The starting design was a 114-residue nanobody (VHH) set against a DUF1508 domain-containing protein. All structures and outcomes here were computed, and no statement about binding has an experiment behind it.

Target: MGKFAIKPTNDGKYMFNLIANNNQVICTSQTYTSVANCKVGAESVRKNCAVDVEDQTVEGYEVLKNPKYEMYTDAGGKYRFRLKASNGEIVAASQAYADKASCLKGIRSIGSHAPDAEIVVIEPEE

Starting nanobody: QVQLVESGGGLVQAEGSLRLSCLVSGDIDDDAIIGWYRQAPGKQREFVARINFNGKILYADSVRGRFTISKDNSKKTLYLQMGSLQPEDTAVYYCRLLDEGIYWGQGTQVTVSS

Computed backbone of the complex, before any changes:
């Protein structure tokens, strides 16, 4: 069973990771100013995890309306995805993948884990 | 070569039922995800239902309780049983496989008359 793990960042903000059953990080959120907003972001990933994929790596690709996954190549030539909510906000982003198939596996992993993933807040020690 | 062929569309009156089929051919990974999408005239293609690799089923809110997705692995066929159909369900319905690539069928037209 996967989980959304909310943790503090060094700048006093919060972020979450979606973590697979094997403890691998599937995707990472933007930073949020509060735990409450971070939870809203995690719920947005849960709500939007099954949306279509805009494959920007294909010349002349069809531009989709939000919400959507965008799959693209970064400046280093690696594959990445991001998940956009209906308002265009990026609610999840991937790490770099060496090939498209691995990137698509990451997207499949969000769809498999997010719907019933528990939201867990990781409190820092005092 | 992965191929997806939809069938079962047609014209049906409101409150009617249809069953769509999607025949899958080719080699696919056992963690592949397969499902149904639809595109109404003038609208973007939208999610309807899918079966994730662990067997977990997801439905769009607009069809939950009315549509049932299922598959028969021996026949390599994905089904969408559509009940309580309304004119708003009129669309081209597509089977989609997310595997080492994104594969779409050519679609089957469903038209629901009032």
């Amino acid at each position: 069973m996967g989980k959304f793990a909310i943790k503090p960042t060094n700048d006093g903000k919060y972020m979450f990771n979606l973590i697979a059953n094997n403890n691998q990080v599937i995707c990472t959120s933007q930073t949020y100013t509060s735990v409450a907003n971070c939870k809203v972001g995690a719920e947005s990933v849960r709500k939007n995890c099954a949306v279509d994929v805009e494959d920007q790596t294909v010349e002349g690709y069809e531009v989709l309306k939000n919400p959507k996954y965008e799959m693209y190549t970064d400046a280093g030539g690696k594959y990445r995805f991001r998940l956009k909510a209906s308002n265009g906000e990026i609610v999840a982003a991937s790490q770099a993948y060496a090939d498209k198939a691995s990137c698509l596996k990451g997207i499949r992993s969000i769809g498999s884990h997010a719907p019933d993933a528990e939201i867990v807040v990781i409190e820092p020690e005092e | 070569q992965v191929q997806l062929v939809e069938s079962g569309g047609g014209l049906v009156q409101a409150e009617g039922s249809l069953r769509l089929s999607c025949l899958v051919s080719g080699d696919i990974d056992d963690d592949a995800i397969i499902g149904w999408y639809r595109q109404a005239p003038g609208k973007q293609r939208e999610f309807v239902a899918r079966i994730n690799f662990n067997g977990k089923i997801l439905y769009a809110d607009s069809v939950r309780g009315r549509f049932t997705i299922s598959k028969d692995n021996s026949k390599k066929t994905l089904y969408l049983q559509m009940g309580s159909l309304q004119p708003e369900d009129t669309a081209v319905y597509y089977c989609r496989l997310l595997d080492e690539g994104i594969y779409w069928g050519q679609g089957t037209q469903v038209t629901v008359s009032s």

Numbering runs sequentially along each chain, without an antibody scheme. The nanobody's loops lay along a mostly helical stretch of the target, from A101 to D116. CDR1 met the target's R108, CDR2 covered its G111, S112, P115 and D116, and CDR3 reached its D52, V53, A101, L104 and R108. The framework took part too, with the binder's Y37 and F47 at the target's A50, and its Q44 against the target's L64 and K65.

## Design 1: F53S

The binder's F53, in CDR2, rested on the target's S112 and was swapped for serine. Modelled against the target, the variant showed no real change in affinity. S53 only grazed S112, and the salt bridge from the binder's R96 to the target's D52 disappeared. The aromatic ring apparently contributed little. The starting nanobody remained the working design.

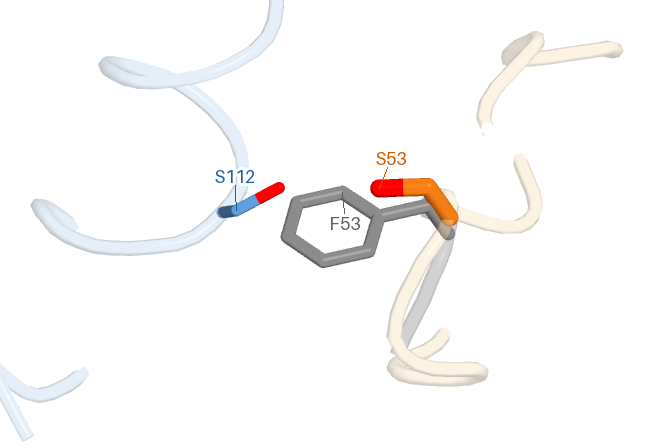
F53S beside the target's S112, with the old side chain in gray, the new one in orange and target residues in blue. The close-ups each come from a single predicted structure, whose polar contacts are dashed; the text follows the consensus of the predictions, so the two can differ.

## Design 2: L98P

Proline replaced the binder's L98, a CDR3 residue lying against the target's L104 and R108. With L98P in place, the binder was predicted to underperform the working design by a wide margin. No reliable pose emerged. Proline shortens the hydrophobic reach, removes a backbone NH and restricts the loop, and any of these could have been responsible.

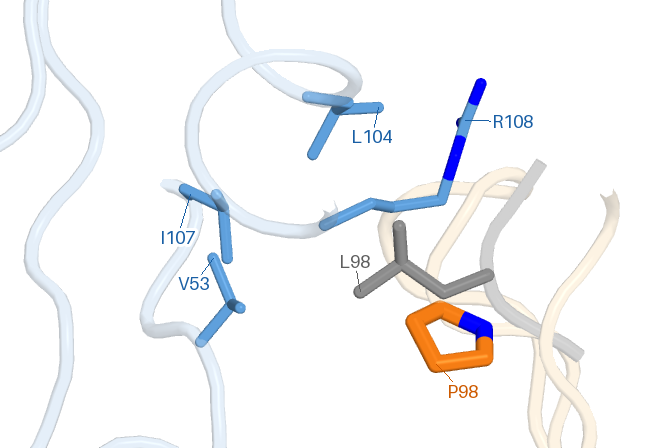
L98P laid onto the earlier pose, with the target's V53, L104, I107 and R108.

## Design 3: I102F

Also in CDR3, I102 sat against the target's V53 and L104 and was changed to phenylalanine. The computed verdict was strongly detrimental, and the binder could not be placed with confidence. Both side chains are hydrophobic, so the likely problem was shape: a broad, flat ring may not fit where isoleucine did.

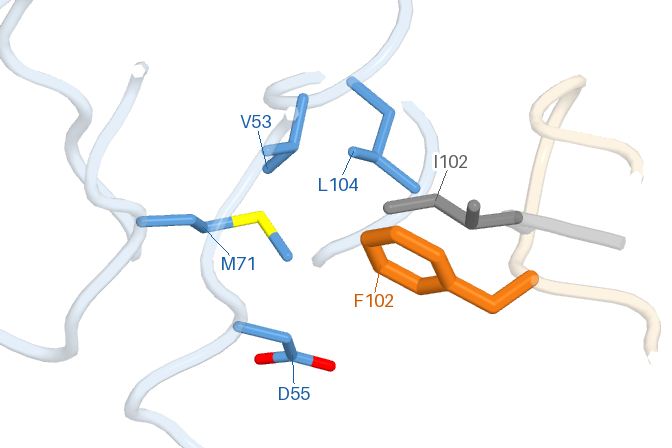
I102F with the target's V53, D55, M71 and L104.

## Design 4: L58G

This swap removed the side chain of CDR2's L58, which touched the target's P115. The change decreased predicted affinity and left the pose uncertain. Leucine against a proline ring is a useful nonpolar contact, and glycine probably gave that up while also loosening the binder's backbone.

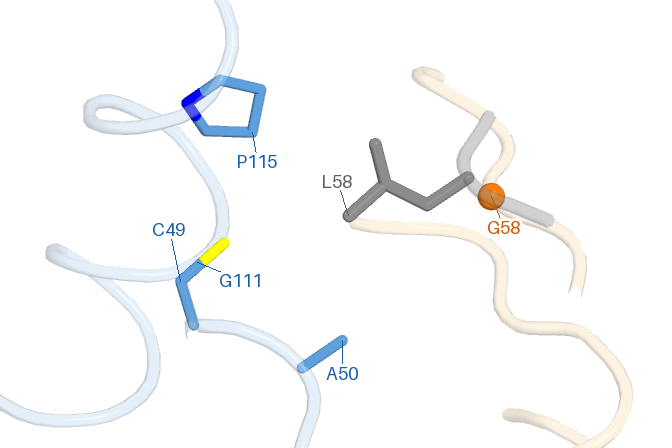
L58G with the target's C49, A50, G111 and P115.

## Design 5: D31G

In CDR1, D31 held the target's R108 through both a salt bridge and a backbone hydrogen bond. By prediction, swapping it for glycine left the binder binding more tightly.

G31 kept the backbone hydrogen bond, and the binder's D29 took over the salt bridge. The binder's R50 also came against the target's G111 and hydrogen-bonded to its backbone. In exchange, the binder's R96 lost its bridge to the target's D52, and its D99 lost a backbone hydrogen bond to R108. Glycine's flexibility may have let CDR1 settle more comfortably around the arginine. D31G was carried forward into the working design.

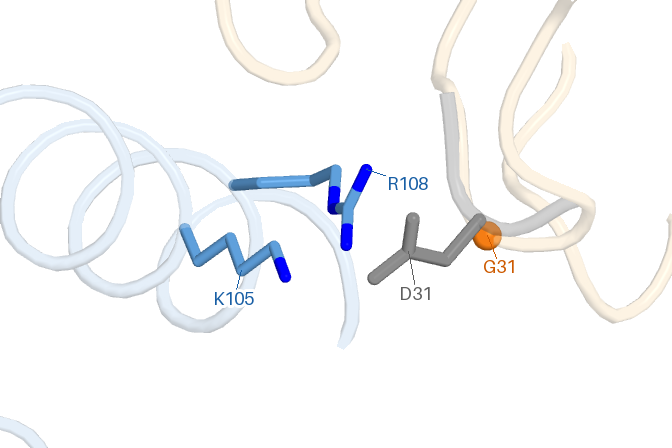
D31G with the target's K105 and R108.

## Design 6: D29K

The binder's D29, now paired with the target's R108, was swapped for lysine. The prediction put this variant far behind the working design, with no dependable pose. A positive charge near an arginine may have been unwelcome in this particular version of the binder, though that alone did not show the salt bridge to be essential.

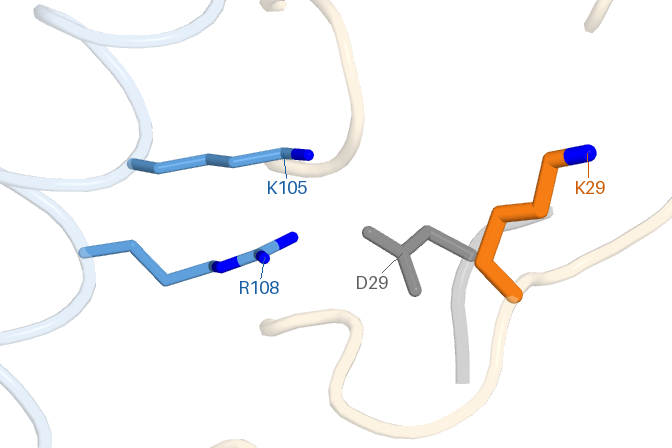
D29K laid onto the earlier pose, with the target's K105 and R108.

## Design 7: I33R

Arginine replaced CDR1's I33, which leaned on the target's R108. Modelled against the target, the variant showed a large loss in affinity, and its placement was unresolved. The carbon stem of R108 can pack against a hydrophobic partner, and a second arginine probably brought crowding and charge repulsion to that spot.

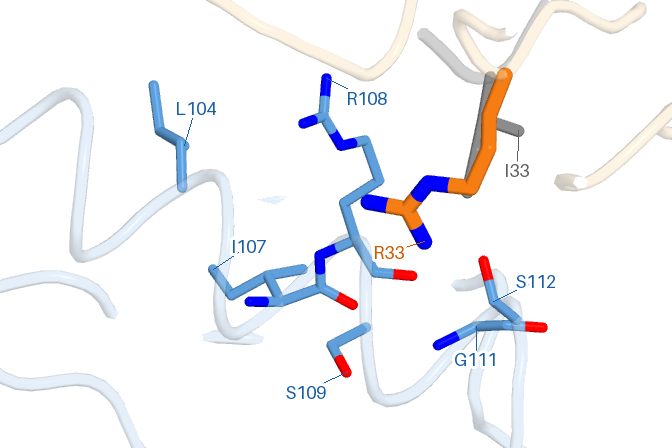
I33R laid onto the earlier pose, with target residues including R108, G111 and S112.

## Design 8: I102L

The binder's I102, on the target's V53 and L104, was changed to its isomer leucine. With I102L in place, the binder fell far short of the working design in predicted binding.

L102 still touched both residues. The binder even regained the R96 salt bridge to the target's D52 and the D99 backbone hydrogen bond to the target's R108, so the contacts did not explain the loss. Isoleucine's branch next to the backbone may matter for the shape of CDR3.

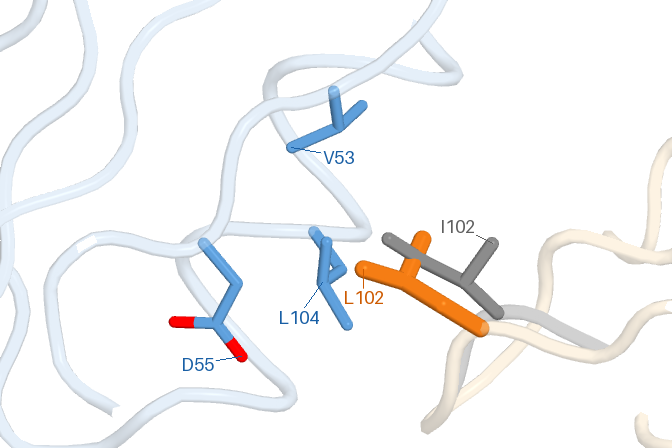
I102L with the target's V53, D55 and L104.

## Design 9: I33L

The same isomer swap was made at the binder's I33, which lay against the target's R108. The computed verdict was strongly beneficial.

L33 touched the target's G111 as well as R108, and the binder's L98 now reached the target's I107. The binder's R50 stopped packing against the target's A50 and G111 but kept its hydrogen bond. Leucine branches one carbon farther from the backbone, which plausibly let this whole patch seat better on the helix. The working design became D31G+I33L.

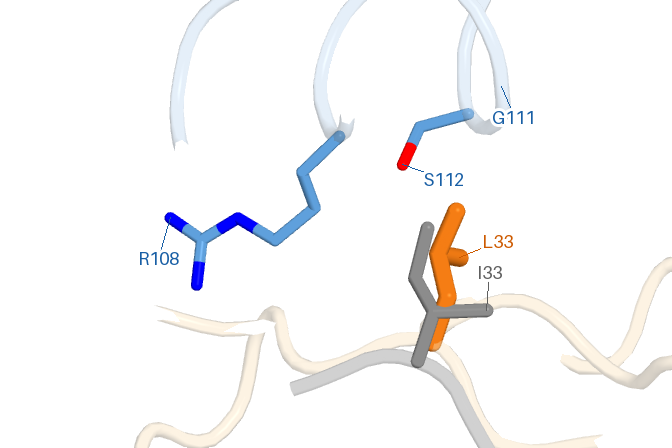
I33L with the target's R108, G111 and S112.

## Design 10: I34M

Next door in CDR1, I34 had no lasting contact with the target and was swapped for methionine. The change sharply decreased predicted affinity. M34 made no regular contact either, but the binder adopted a different pose. This position usually points into a nanobody's core, so the swap may have disturbed the support beneath the binding loops.

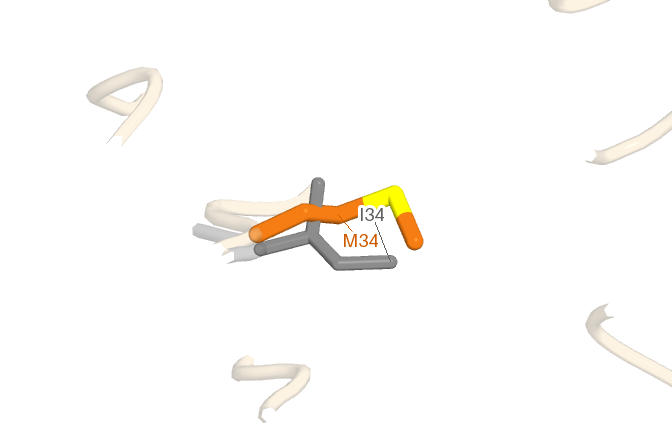
I34M, with the old binder laid onto the new pose and no target residue close enough to draw.

## Design 11: N52T

In the working design, CDR2's N52 only brushed the target's S112. Swapping it for threonine was predicted to leave the binder holding the target more tightly.

T52 had no consistent target contact, and the binder's K56 lost its packing against the target's D116 while keeping the salt bridge. These contacts did not account for the gain, although a compact, branched residue might have steadied CDR2. The working design became D31G+I33L+N52T.

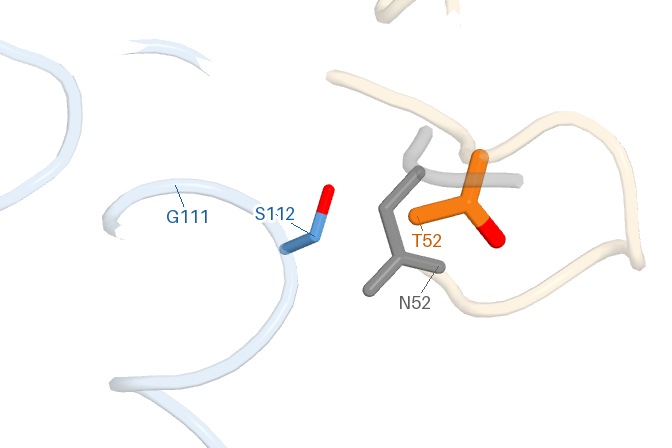
N52T with the target's G111 and S112.

## Design 12: D29F

Phenylalanine replaced the binder's D29, which formed a salt bridge with the target's R108. In the prediction, this variant came out far behind the working design and had no trustworthy pose. A bulky hydrophobic ring may have suited this polar spot poorly, or pulled CDR1 into another shape.

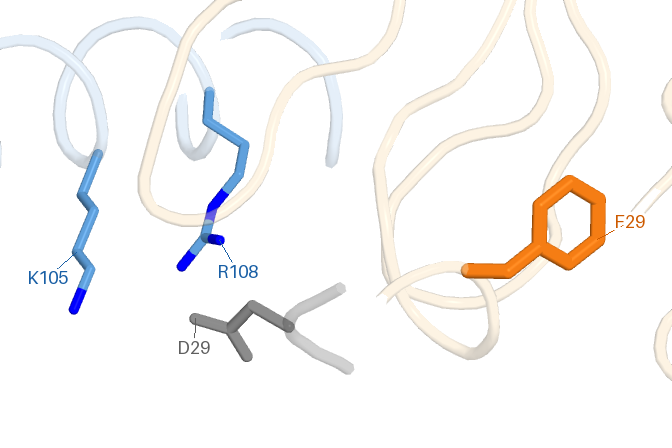
D29F laid onto the earlier pose, with the target's K105 and R108.

## Design 13: G101P

CDR3's G101, in glancing contact with the target's L104, was changed to proline. Evaluated against the target, the variant gave a large loss in predicted affinity and no clear binding pose. With so little direct contact at stake, backbone geometry was the likelier cause, since glycine can make turns that proline cannot.

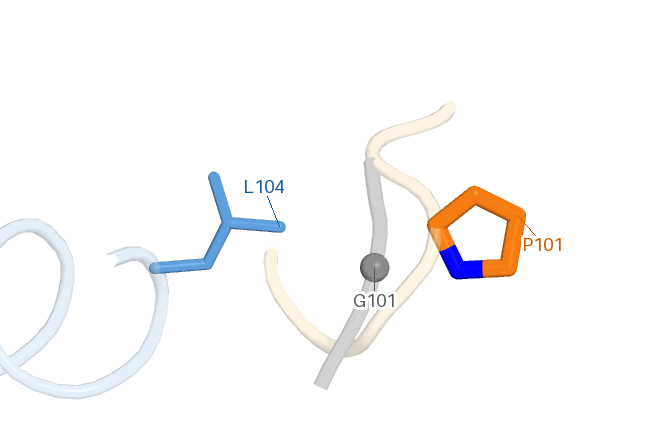
G101P with the target's L104.

## Design 14: R50K

The binder's R50, in CDR2, hydrogen-bonded to the backbone of the target's G111 and was swapped for lysine. With R50K in place, the binder was predicted to do far worse than the working design, and its position on the target became uncertain. The charge was unchanged, which suggested that arginine's longer reach and flat, hydrogen-bonding head were what mattered.

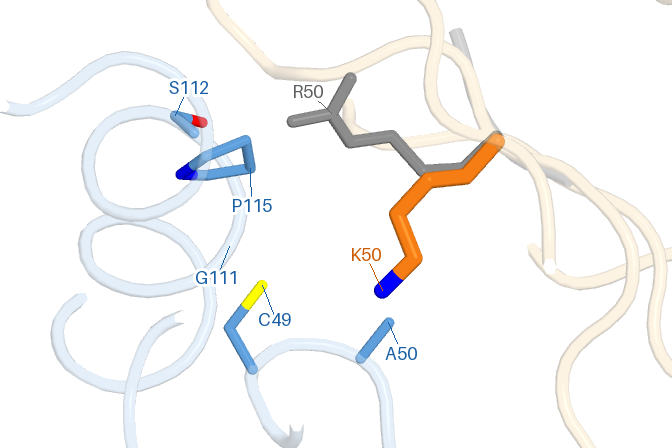
R50K laid onto the earlier pose, with the target's C49, A50, G111, S112 and P115.

## Design 15: L33R

Arginine replaced the binder's L33, which rested on the target's R108 and G111. The modelled verdict was strongly detrimental, with no convincing pose. As with I33R, a long, positive side chain probably could not be accommodated against the helix so close to R108.

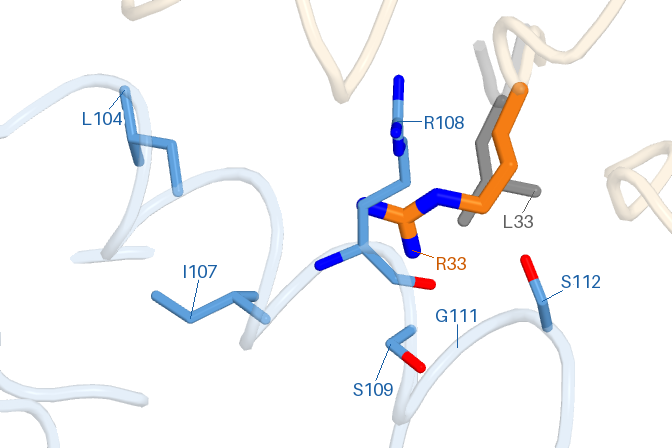
L33R laid onto the earlier pose, with target residues including R108, G111 and S112.

## Design 16: D29K

The binder's D29, still bridged to the target's R108, was again swapped for lysine, now with I33L and N52T present. The change did not appreciably alter predicted affinity, and it was not kept.

K29 made no persistent target contact, so the salt bridge appeared dispensable here. The interface may have become secure enough elsewhere to absorb a swap that had been costly in design 6, though the roles of I33L and N52T in that tolerance could not be separated.

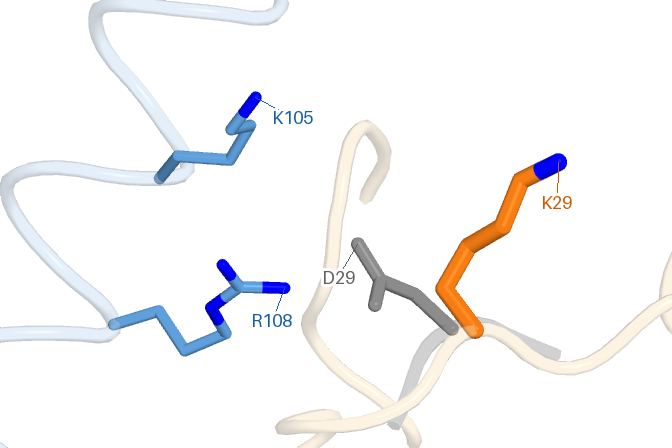
D29K with the target's K105 and R108.

## Design 17: L98T

The binder's L98 by now lay against the target's L104, I107 and R108. A swap to threonine was predicted to leave it binding far less tightly, and no pose could be relied on. Threonine is shorter and more polar, so this result, together with L98P, suggested that the patch needed leucine's hydrophobic reach.

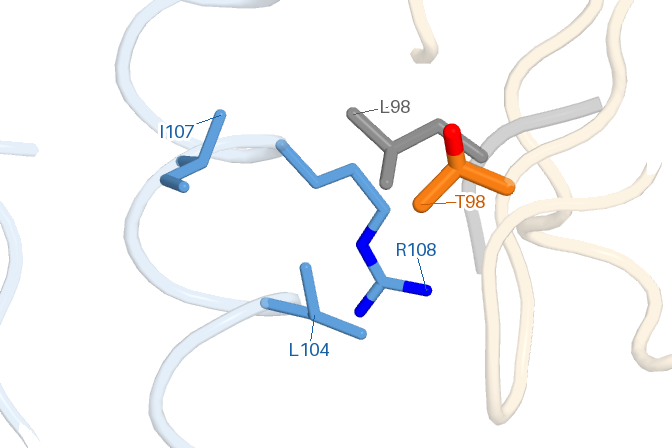
L98T laid onto the earlier pose, with the target's L104, I107 and R108.

## Design 18: D29T

Threonine went in at the binder's D29, a salt-bridge partner of the target's R108. The variant came out about level with the working design in the prediction and was not adopted. T29 hydrogen-bonded to R108, while the binder's E100 lost its packing against the target's A101. A small, neutral polar residue seemed sufficient, again arguing that the negative charge was optional in this background.

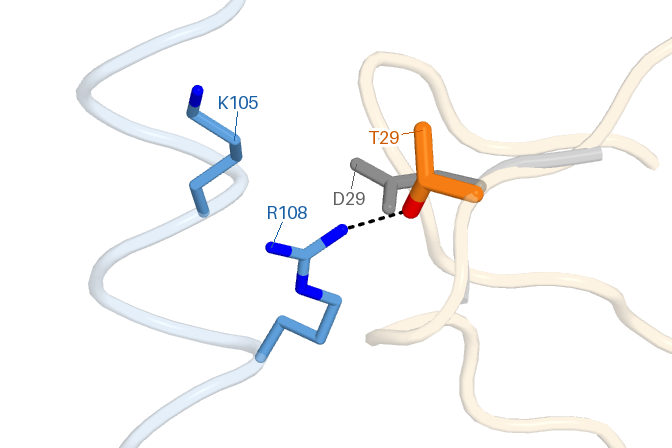
D29T with the target's K105 and R108.

## Design 19: L33I

The binder's L33, against the target's R108 and G111, was returned to isoleucine. Modelled against the target, the variant showed a loss in affinity, so leucine stayed.

I33 touched both residues too, so reaching G111 could not by itself explain leucine's advantage. The losses lay farther away, where the binder's L58 and E100 no longer packed against the target's P115 and A101, respectively. This fitted the idea that side-chain shape at position 33 influenced how the whole binder sat.

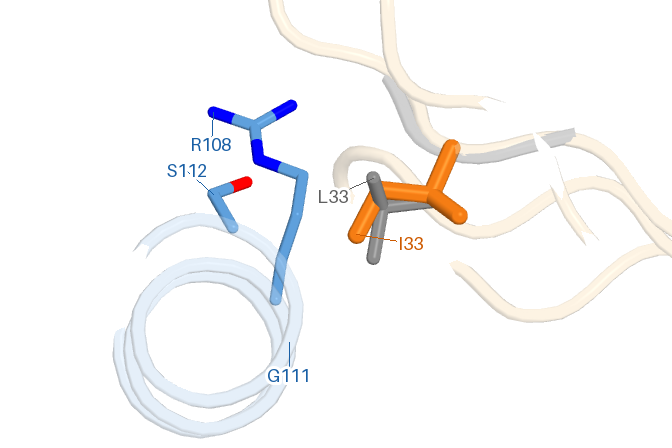
L33I with the target's R108, G111 and S112.

## What this target wants from a binder

The best design overall was D31G+I33L+N52T, with a confidently modelled interface and far better predicted binding than the start.

Final nanobody: QVQLVESGGGLVQAEGSLRLSCLVSGDIDDGALIGWYRQAPGKQREFVARITFNGKILYADSVRGRFTISKDNSKKTLYLQMGSLQPEDTAVYYCRLLDEGIYWGQGTQVTVSS

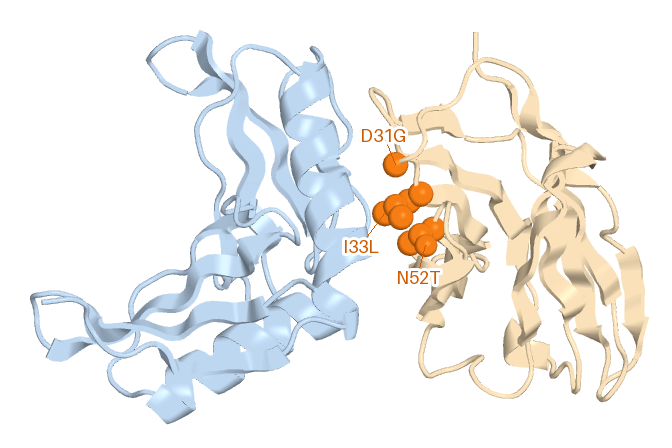
The whole final complex, with the target in pale blue, the binder in pale orange and the positions of D31G, I33L and N52T as orange spheres.

The predictions favor precisely shaped aliphatic side chains against the target's V53, L104, I107, R108 and P115. On the binder, that means leucine at 33, 58 and 98 and isoleucine at 102. Even leucine and isoleucine were not interchangeable at 33 or 102.

Around that packing, they favor polar contacts centered on the target's R108, which met the binder's G31 backbone and formed salt bridges with its D29 and D99. Arginine is preferred at binder position 50, for the backbone of the target's G111. The binder's K56 and E100 paired with the target's D116 and K105, and its framework residues Y37, Q44, R45 and F47 held the target's loops, but none of these was varied. Three binder residues with little or no contact, I34, T52 and G101, were also preferred over the alternatives tried, probably for their effect on loop shape.

There was some freedom at binder position 53, which accepted serine in the starting design, and at 29, which accepted threonine or lysine in the final one. The predictions argue against arginine at 33, phenylalanine at 29 or 102, methionine at 34, lysine at 50, proline at 98 or 101, and trimming the leucines at 58 and 98.